# Mutating a nanobody against a C1q domain-containing protein

The target is a C1q domain-containing protein from Bacillota.

Target sequence: MFSAYSTPPASGSNNNPLEFDQNAESVGTGITHTAGSSDFTVTAPGLYTAAFHTNAAPASGVNFPLTVTLLLQQNGTAVPGAAAQHTFHTSADNATLSFSFPLQISSTPSVLRVMAQGGNFLYSAASFSLYKIG

Starting nanobody, numbered sequentially along the chain: QVQLQESGGGLVQAGGSLRLSCAASAANFSDYSLGWYRQAPGKERAAAAAADSEGIIYAADSVKGRFTISRDNAKNTVYLQMNSLKPEDTAVYYCAAWSWTNGLRMYWGQGTQVTVSS

The two are predicted to dock like this:
Amino acid sequence: MFSAYSTPPASGSNNNPLEFDQNAESVGTGITHTAGSSDFTVTAPGLYTAAFHTNAAPASGVNFPLTVTLLLQQNGTAVPGAAAQHTFHTSADNATLSFSFPLQISSTPSVLRVMAQGGNFLYSAASFSLYKIG
Amino acid sequence: QVQLQESGGGLVQAGGSLRLSCAASAANFSDYSLGWYRQAPGKERAAAAAADSEGIIYAADSVKGRFTISRDNAKNTVYLQMNSLKPEDTAVYYCAAWSWTNGLRMYWGQGTQVTVSS
Repeated sequence: MFSAYSTPPASGSNNNPLEFDQNAESVGTGITHTAGSSDFTVTAPGLYTAAFHTNAAPASGVNFPLTVTLLLQQNGTAVPGAAAQHTFHTSADNATLSFSFPLQISSTPSVLRVMAQGGNFLYSAASFSLYKIG
Repeated sequence: QVQLQESGGGLVQAGGSLRLSCAASAANFSDYSLGWYRQAPGKERAAAAAADSEGIIYAADSVKGRFTISRDNAKNTVYLQMNSLKPEDTAVYYCAAWSWTNGLRMYWGQGTQVTVSS
């Protein structure tokens, strides 16, 4: 089990992964993450559950509508079904984006990250948790 | 509408201390989360420390145990006490205030330079 989070607002942008400033819970040795980085390295094969949550808002000066997609990548490739999307229509909009998805990891090391697509946004109270369940 | 004004930056030797202050003009200052962000040369601006409106404190791993954020709601002021300074702490430090009451509203000061010599 491994979890990381980021609480103060941070900037997100198209084709840049989210960063998690704090390492929180860690049980076992098969998952590593450097605080402040985007990448979670898995070194033990198995069945995992990944869970992600963040609050999001448009960045200053963006054009509307703005659609932001947050998606899980494994080794740079999107994991089908592990994504969340929101379309902002005004600067006053905010959203919660989350996904939870079982993931078979057969080849290690495997690098997981939450990738952003769309445009410029702010995210806060972000969390990522990874549990080995089999 | 929030206006923020930083003070207390400057040049300091490694191992030294500085205290940053940020005066805010805001109705309902106590409703805002407050923070200190920093931008080192060649890097993106990132949160160093924050205090939310409920009093929960955040500090980045790189500054834990060395930097202490505090807020004085009676004076509309947030402080950053920086101890045991290192050359890698050299950055422009920005005071920030934010709330989620109508989207995410981020307010920024103009920044104050902190330079830590080795």

All structures and binding effects here come from computer prediction, not from laboratory measurement.

## Ile56Thr, Trp100Leu and Asn102Pro

Does this variant show enhanced affinity over the starting nanobody? Yes, predicted affinity is enhanced, and it becomes the running best.

In the binder's CDR3, Trp100 lay against the target's Asn55, Ala56, Ala57 and Asn94, while the smaller Leu100 keeps only Asn55. Pro102 gives up target Ala92 and just grazes Asn94. In CDR2, neither residue at 56 makes lasting contact.

The pose shifts, costing the binder's Tyr58 and Ala59 their hydrogen bonds, but its Leu104 gains target Asn55, Ala56 and Tyr123. Removing the bulky tryptophan may let Leu104 settle in, though the three mutations share the credit.

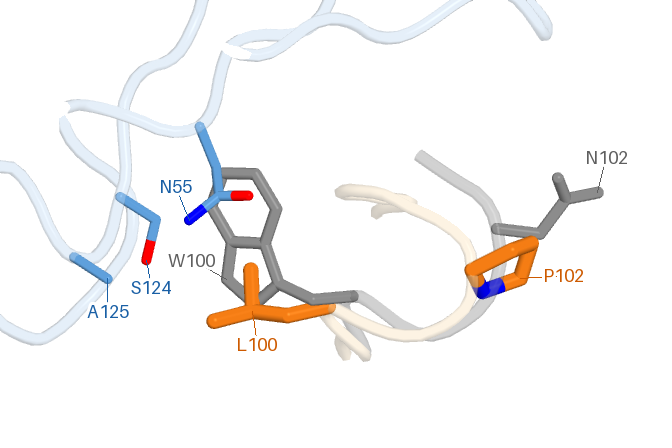
Trp100Leu and Asn102Pro near target Asn55, Ser124 and Ala125, with the old binder laid onto the new pose, old side chains gray, new ones orange and target residues blue. Each close-up shows one of several predicted models, with close polar atoms joined by dashes; the text follows the consensus of the predictions, so the two can differ.

## Tyr58Glu and Leu104Lys

Is it true that these mutations would impair recognition? True: predicted recognition is badly impaired, with no reliable binding pose.

The binder's Tyr58, in CDR2, rested on target Pro8 and Asp21. Its Leu104 covered a strand patch formed by Asn55, Ala56, Ala57, Leu122, Tyr123 and Ser124. Glutamate might repel Asp21, and lysine would bring a charge onto an uncharged surface.

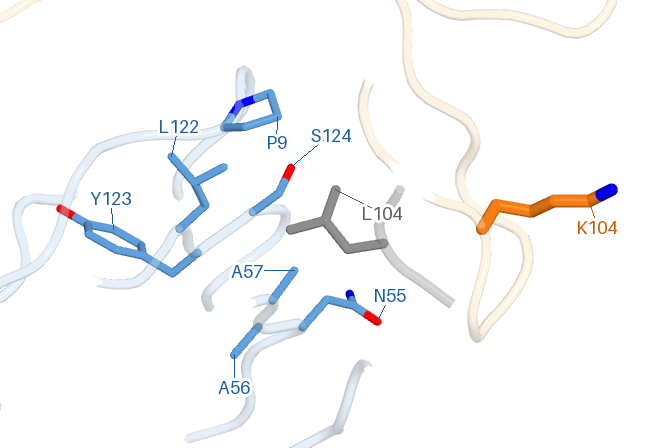
Leu104Lys laid onto the earlier pose, near target Asn55, Ala57 and Leu122.

## Ala50Leu, Gly103Leu and Leu104Ile

What do these mutations do to the strength of the complex? They are predicted to weaken it greatly, leaving no trustworthy pose.

The binder's Ala50, in CDR2, sat against target Pro8, where leucine may not fit. Gly103 only brushed target Asn94, but its flexibility may help shape CDR3. Isoleucine at 104 stays hydrophobic while branching closer to the backbone. Any of the three could be responsible.

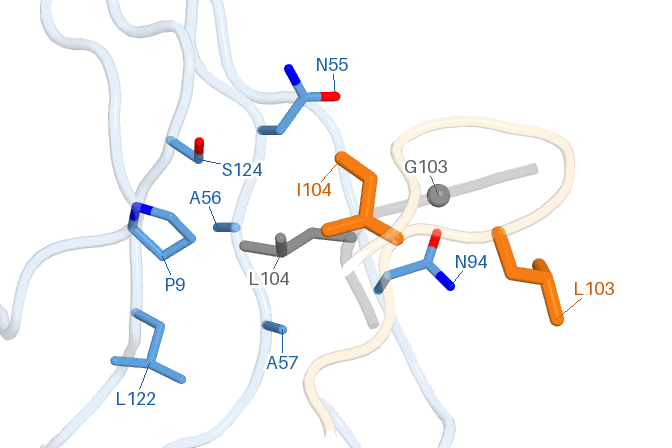
Leu104Ile and Gly103Leu laid onto the earlier pose, near target Asn55, Asn94 and Leu122.

## Asp52Pro

Does Asp52Pro sacrifice binding strength? No, predicted strength is preserved, though the mutation is not carried forward.

Neither residue at this CDR2 position stays in contact with the target, which may be why losing a charge and stiffening the backbone matter so little.

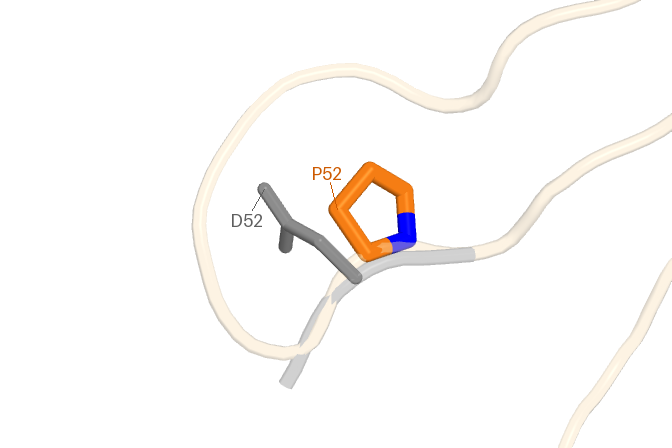
Asp52Pro, with no target residue close enough to draw.

## Ala50Met, Pro102Gln and Met106Gln

Does this variant bind more tightly than the running best? No, predicted affinity is sharply diminished, and no dependable pose emerges.

The binder's Met106, in CDR3, leaned on target Pro9 and Leu122, nonpolar partners with little to offer a glutamine amide. Met50 may crowd target Pro8, and Gln102 removes a constraint on the loop. Their effects cannot be separated.

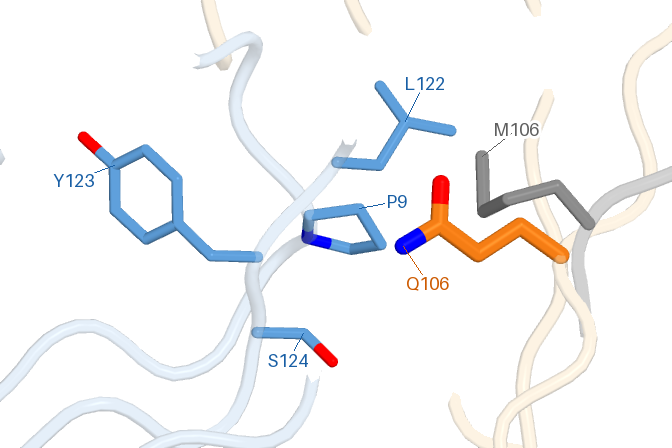
Met106Gln near target Pro9, Leu122, Tyr123 and Ser124.

## Tyr58Gly, Leu100Arg and Arg105Ser

Would these mutations impair recognition of the target? Yes, severely in the prediction, which finds no convincing pose.

Glycine removes the ring that met target Pro8 and Asp21, and arginine puts a long, charged side chain where Leu100 met Asn55. The binder's Arg105, in CDR3, only skimmed target Ala92, so the first two mutations seem likelier causes.

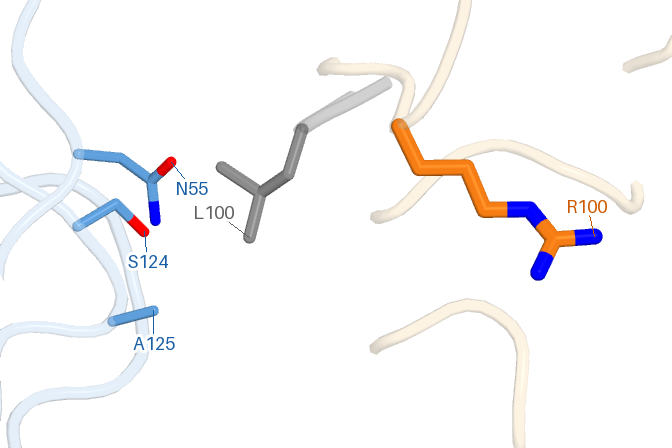
Leu100Arg laid onto the earlier pose, near target Asn55, Ser124 and Ala125.

## Tyr58Asn

What does Tyr58Asn do to the complex? It weakens the modelled binding.

Asparagine loses tyrosine's hold on target Pro8 and Asp21 and makes only glancing contact with Tyr5, Thr7 and Gln22. Aromatic rings stack well against proline, and this single mutation suggests that a small polar group is a poor substitute.

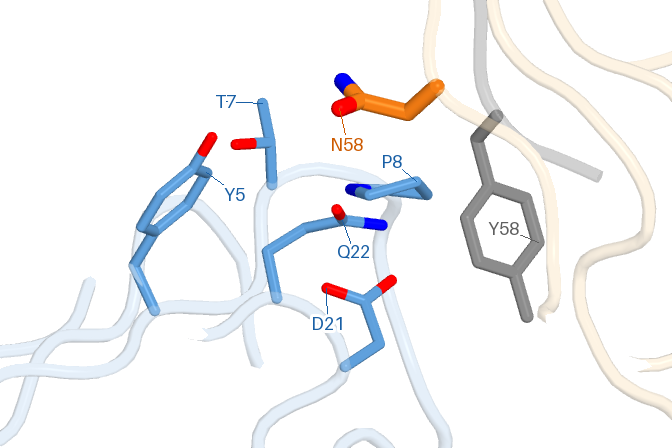
Tyr58Asn among target Tyr5, Thr7, Pro8, Asp21 and Gln22.

## Ile57Gly, Leu100Trp and Pro102Tyr

Do these mutations sacrifice binding strength? Yes, a great deal of predicted strength is lost.

Trp100 recovers its original contacts, Tyr102 reaches target Ala92, and position 57 in CDR2 stays clear of the target. The pose shifts, adding hydrogen bonds from the binder's Ala59 and Lys64 to Gln22 and from its Gly103 to Ala92.

However, Leu104 loses target Asn55, Ala56 and Ala57, which tryptophan now covers. The two side chains seem to compete for one surface, and the extra hydrogen bonds do not compensate.

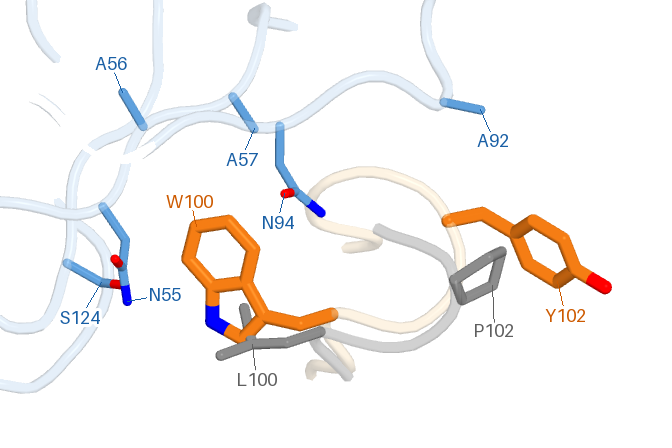
Leu100Trp and Pro102Tyr near target Asn55, Ala57, Ala92 and Asn94, with the old binder laid onto the new pose.

## Asp31Ser, Leu100Trp and Met106Glu

Is affinity enhanced over the running best? No, it is predicted to fall steeply, and the binder has no credible placement.

The binder's Asp31, in CDR1, had no regular target partner. Trp100 may again crowd Leu104, while Glu106 would set a charge against the nonpolar Pro9 and Leu122 of the target.

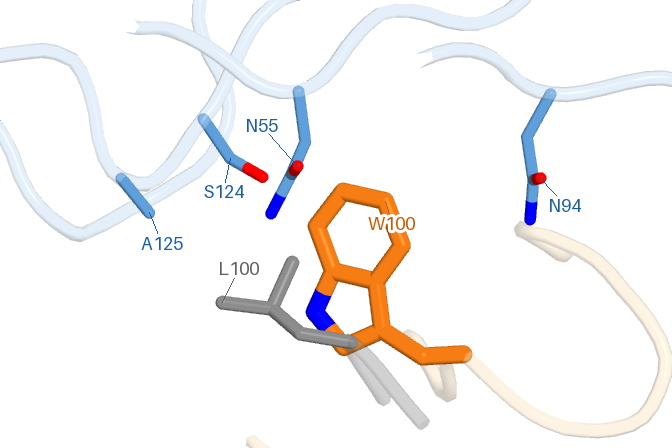
Leu100Trp near target Asn55, Asn94, Ser124 and Ala125.

## Ser33Gly and Met106Ile

Is it true that this pair would impair recognition? Not true: predicted recognition improves, and this design becomes the running best.

Ile106 keeps a hydrophobic contact with target Pro9 but lets go of Leu122. Position 33, in CDR1, has no persistent contact before or after. The gains appear in CDR2, where Asp52 now meets target Thr7, and Thr56 meets Thr7 and Gln22. The more compact side chains may let the binder sit closer, though neither is tested alone.

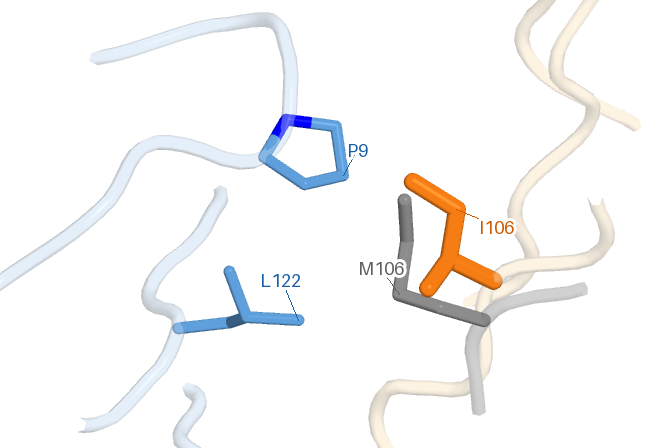
Met106Ile beside target Pro9 and Leu122.

## Asp52Ser

What does Asp52Ser do to the strength of the complex? It strengthens it in the prediction, giving a new running best.

The binder's Asp52 had come to rest against target Thr7, which serine only brushes, so added contact does not explain the gain. With this position now at the interface, a small neutral residue may be easier to accommodate than a carboxylate that prefers water.

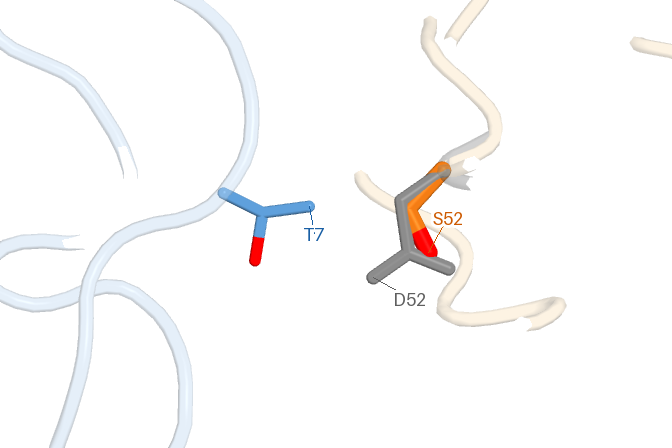
Asp52Ser beside target Thr7.

## Ile57Pro, Leu100Val and Leu104Phe

Do these mutations sacrifice binding strength? Yes, predicted strength drops.

The running best has a backbone hydrogen bond from Ile57 to target Gln22, and Pro57 keeps it. Val100 still meets Asn55, and Phe104 retains leucine's partners while adding Pro9. The contacts do not explain the loss.

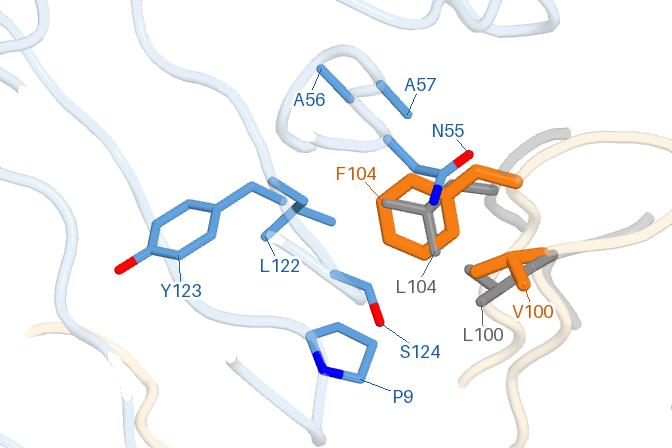
Leu104Phe and Leu100Val near target Pro9, Asn55, Ala57 and Leu122.

## Ser52Gly and Thr56Arg

Does this variant show higher affinity than the running best? No, computed affinity is much lower.

Gly52 loses serine's light touch on target Thr7. Arg56 leaves Thr7 and Gln22 to lie against Tyr5 and hydrogen bond with it, while the binder's Ile57 loses its bond to Gln22. The long side chain may push this stretch of CDR2 out of place, though glycine could contribute.

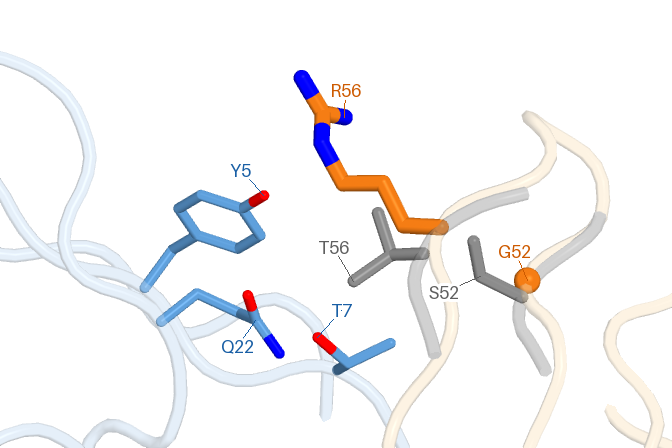
Thr56Arg and Ser52Gly near target Tyr5, Thr7 and Gln22.

## Thr56Leu

Would Thr56Leu impair recognition of the target? Yes, predicted recognition is impaired.

Leucine keeps target Thr7 and Gln22 and adds Tyr5, but the backbone hydrogen bond from the binder's Ile57 to Gln22 disappears again. This isolated mutation suggests that compact threonine allows a close approach worth more than extra hydrophobic contact.

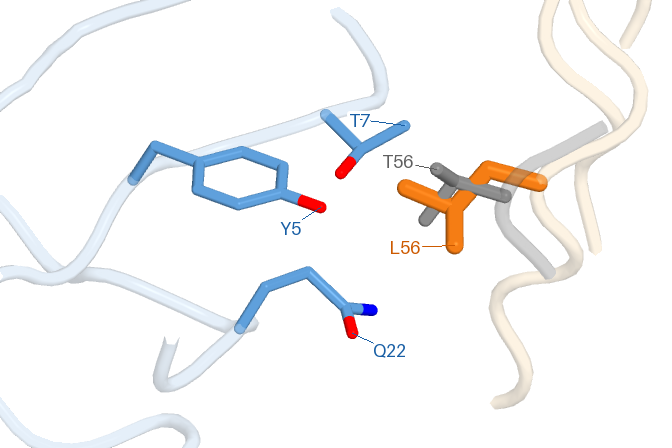
Thr56Leu beside target Tyr5, Thr7 and Gln22.

## Ser52His, Thr56Leu and Tyr58Arg

What do these mutations do to the complex? They weaken predicted binding drastically, and no pose can be trusted.

Leu56 is already unfavorable alone, and His52 adds bulk beside target Thr7. Arg58 could in principle pair with Asp21, but it gives up the aromatic ring on Pro8. Together they may disrupt the fit of CDR2.

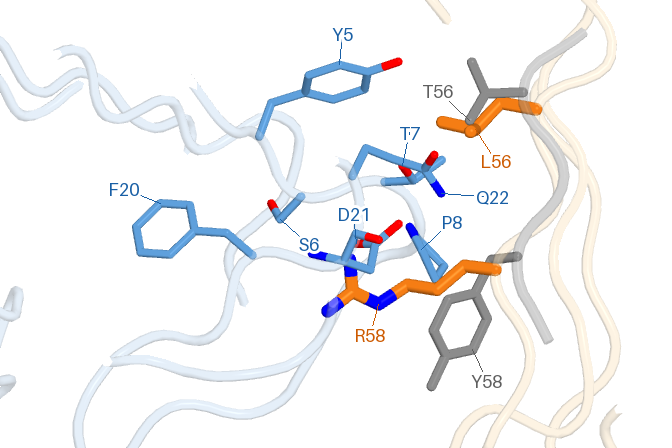
Tyr58Arg and Thr56Leu laid onto the earlier pose, near target Thr7, Pro8, Asp21 and Gln22.

## Leu104Val

Does Leu104Val sacrifice binding strength? Yes, the predicted loss is large.

Valine still meets target Asn55, Ala56, Ala57 and Ser124, and gains a backbone hydrogen bond to Asn94. But it no longer reaches Leu122 or Tyr123, and the binder's Leu100 loses Asn55. Being hydrophobic is apparently not enough here without leucine's length and shape.

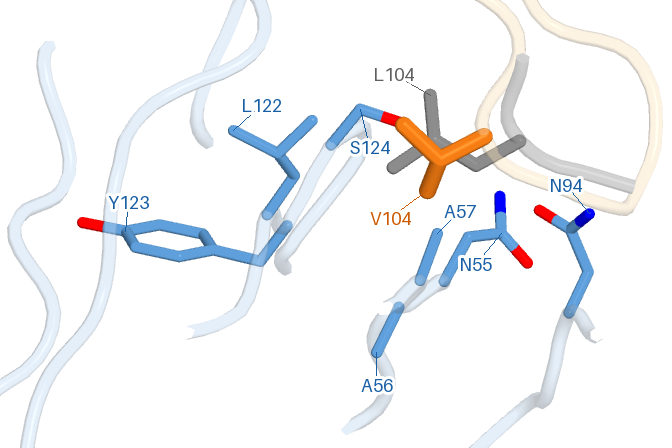
Leu104Val near target Asn55, Asn94, Leu122 and Tyr123.

## Gly103His, Leu104Asn and Ile106Leu

Does this variant improve on the affinity of the running best? No, predicted affinity is greatly diminished.

His103 only grazes target Ala92 and Asn94, and Leu106 keeps Pro9. Asn104 stays on Asn55 and hydrogen bonds to Ser124 but abandons the rest of the patch. That lost nonpolar contact is the likeliest cause, although it is not isolated here.

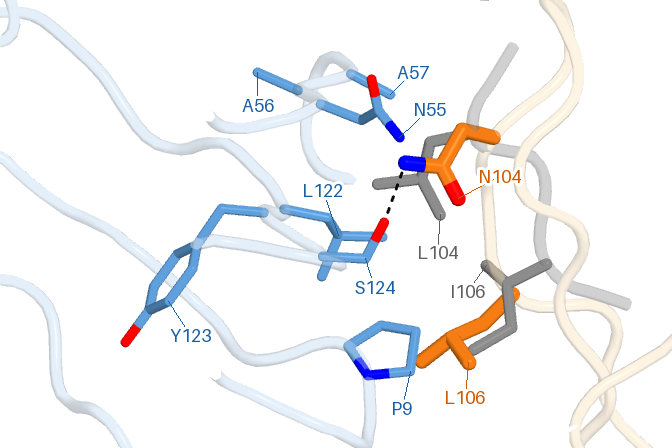
Leu104Asn and Ile106Leu near target Pro9, Asn55, Leu122 and Ser124.

## Pro102Ala and Leu104Pro

Is it true that these mutations would impair recognition? True: predicted recognition suffers heavily, with no reliable pose.

Ala102 loosens CDR3 where proline lightly touched target Asn94. Pro104 constrains the backbone at a new point and probably cannot span the strand patch as leucine does.

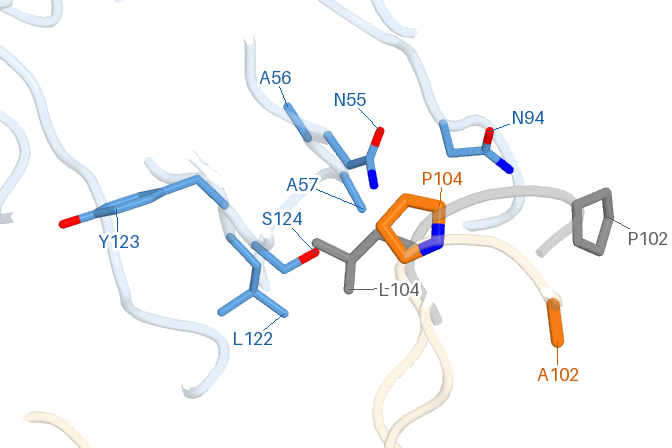
Leu104Pro and Pro102Ala laid onto the earlier pose, near target Asn55, Asn94 and Leu122.

## What this target wants from a binder

The best design overall carries Ser33Gly, Asp52Ser, Ile56Thr, Trp100Leu, Asn102Pro and Met106Ile. It is predicted to bind far better than the starting nanobody, with a confidently modelled interface.

Final sequence: QVQLQESGGGLVQAGGSLRLSCAASAANFSDYGLGWYRQAPGKERAAAAAASSEGTIYAADSVKGRFTISRDNAKNTVYLQMNSLKPEDTAVYYCAAWSLTPGLRIYWGQGTQVTVSS

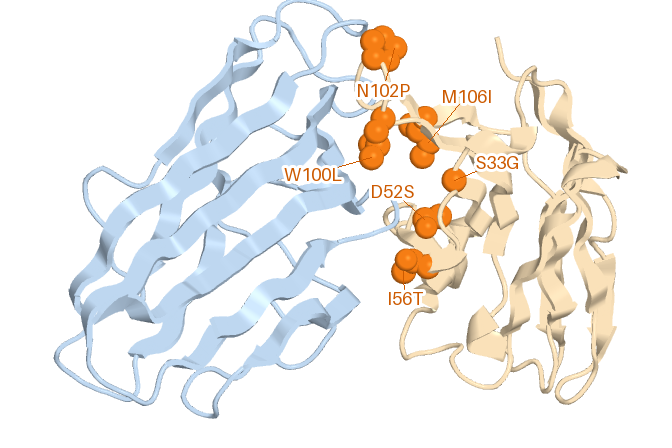
The final complex, with the target pale blue, the binder pale orange and side chains that differ from the start as orange spheres.

The predictions favor leucine at binder position 104, spanning the target's strands at Asn55 to Ala57 and Leu122 to Ser124. Every design replacing it fares worse, though only valine is tested alone. Beside it, they favor Leu100 over a tryptophan that appears to compete for the same surface.

The target's loop from Thr7 to Pro9 is the other anchor, and it seems to suit nonpolar and aromatic partners. The binder's Ala47, Ala50, Tyr58 and Trp98 surround Pro8, while Trp98 and Ile106 meet Pro9. Framework Tyr37 hydrogen bonds to the backbone of Pro9. Near target Thr7 and Gln22, the predictions favor small, neutral Ser52 and Thr56, with Ile57's backbone bonded to Gln22.

They argue against longer side chains at 56, losing the ring at 58, and shortening Leu104. On the weaker evidence of combined mutations, they also disfavor bulk at 50 and polar or charged residues at 104 and 106. Throughout, an added hydrogen bond or contact tends not to pay when it disturbs the existing fit.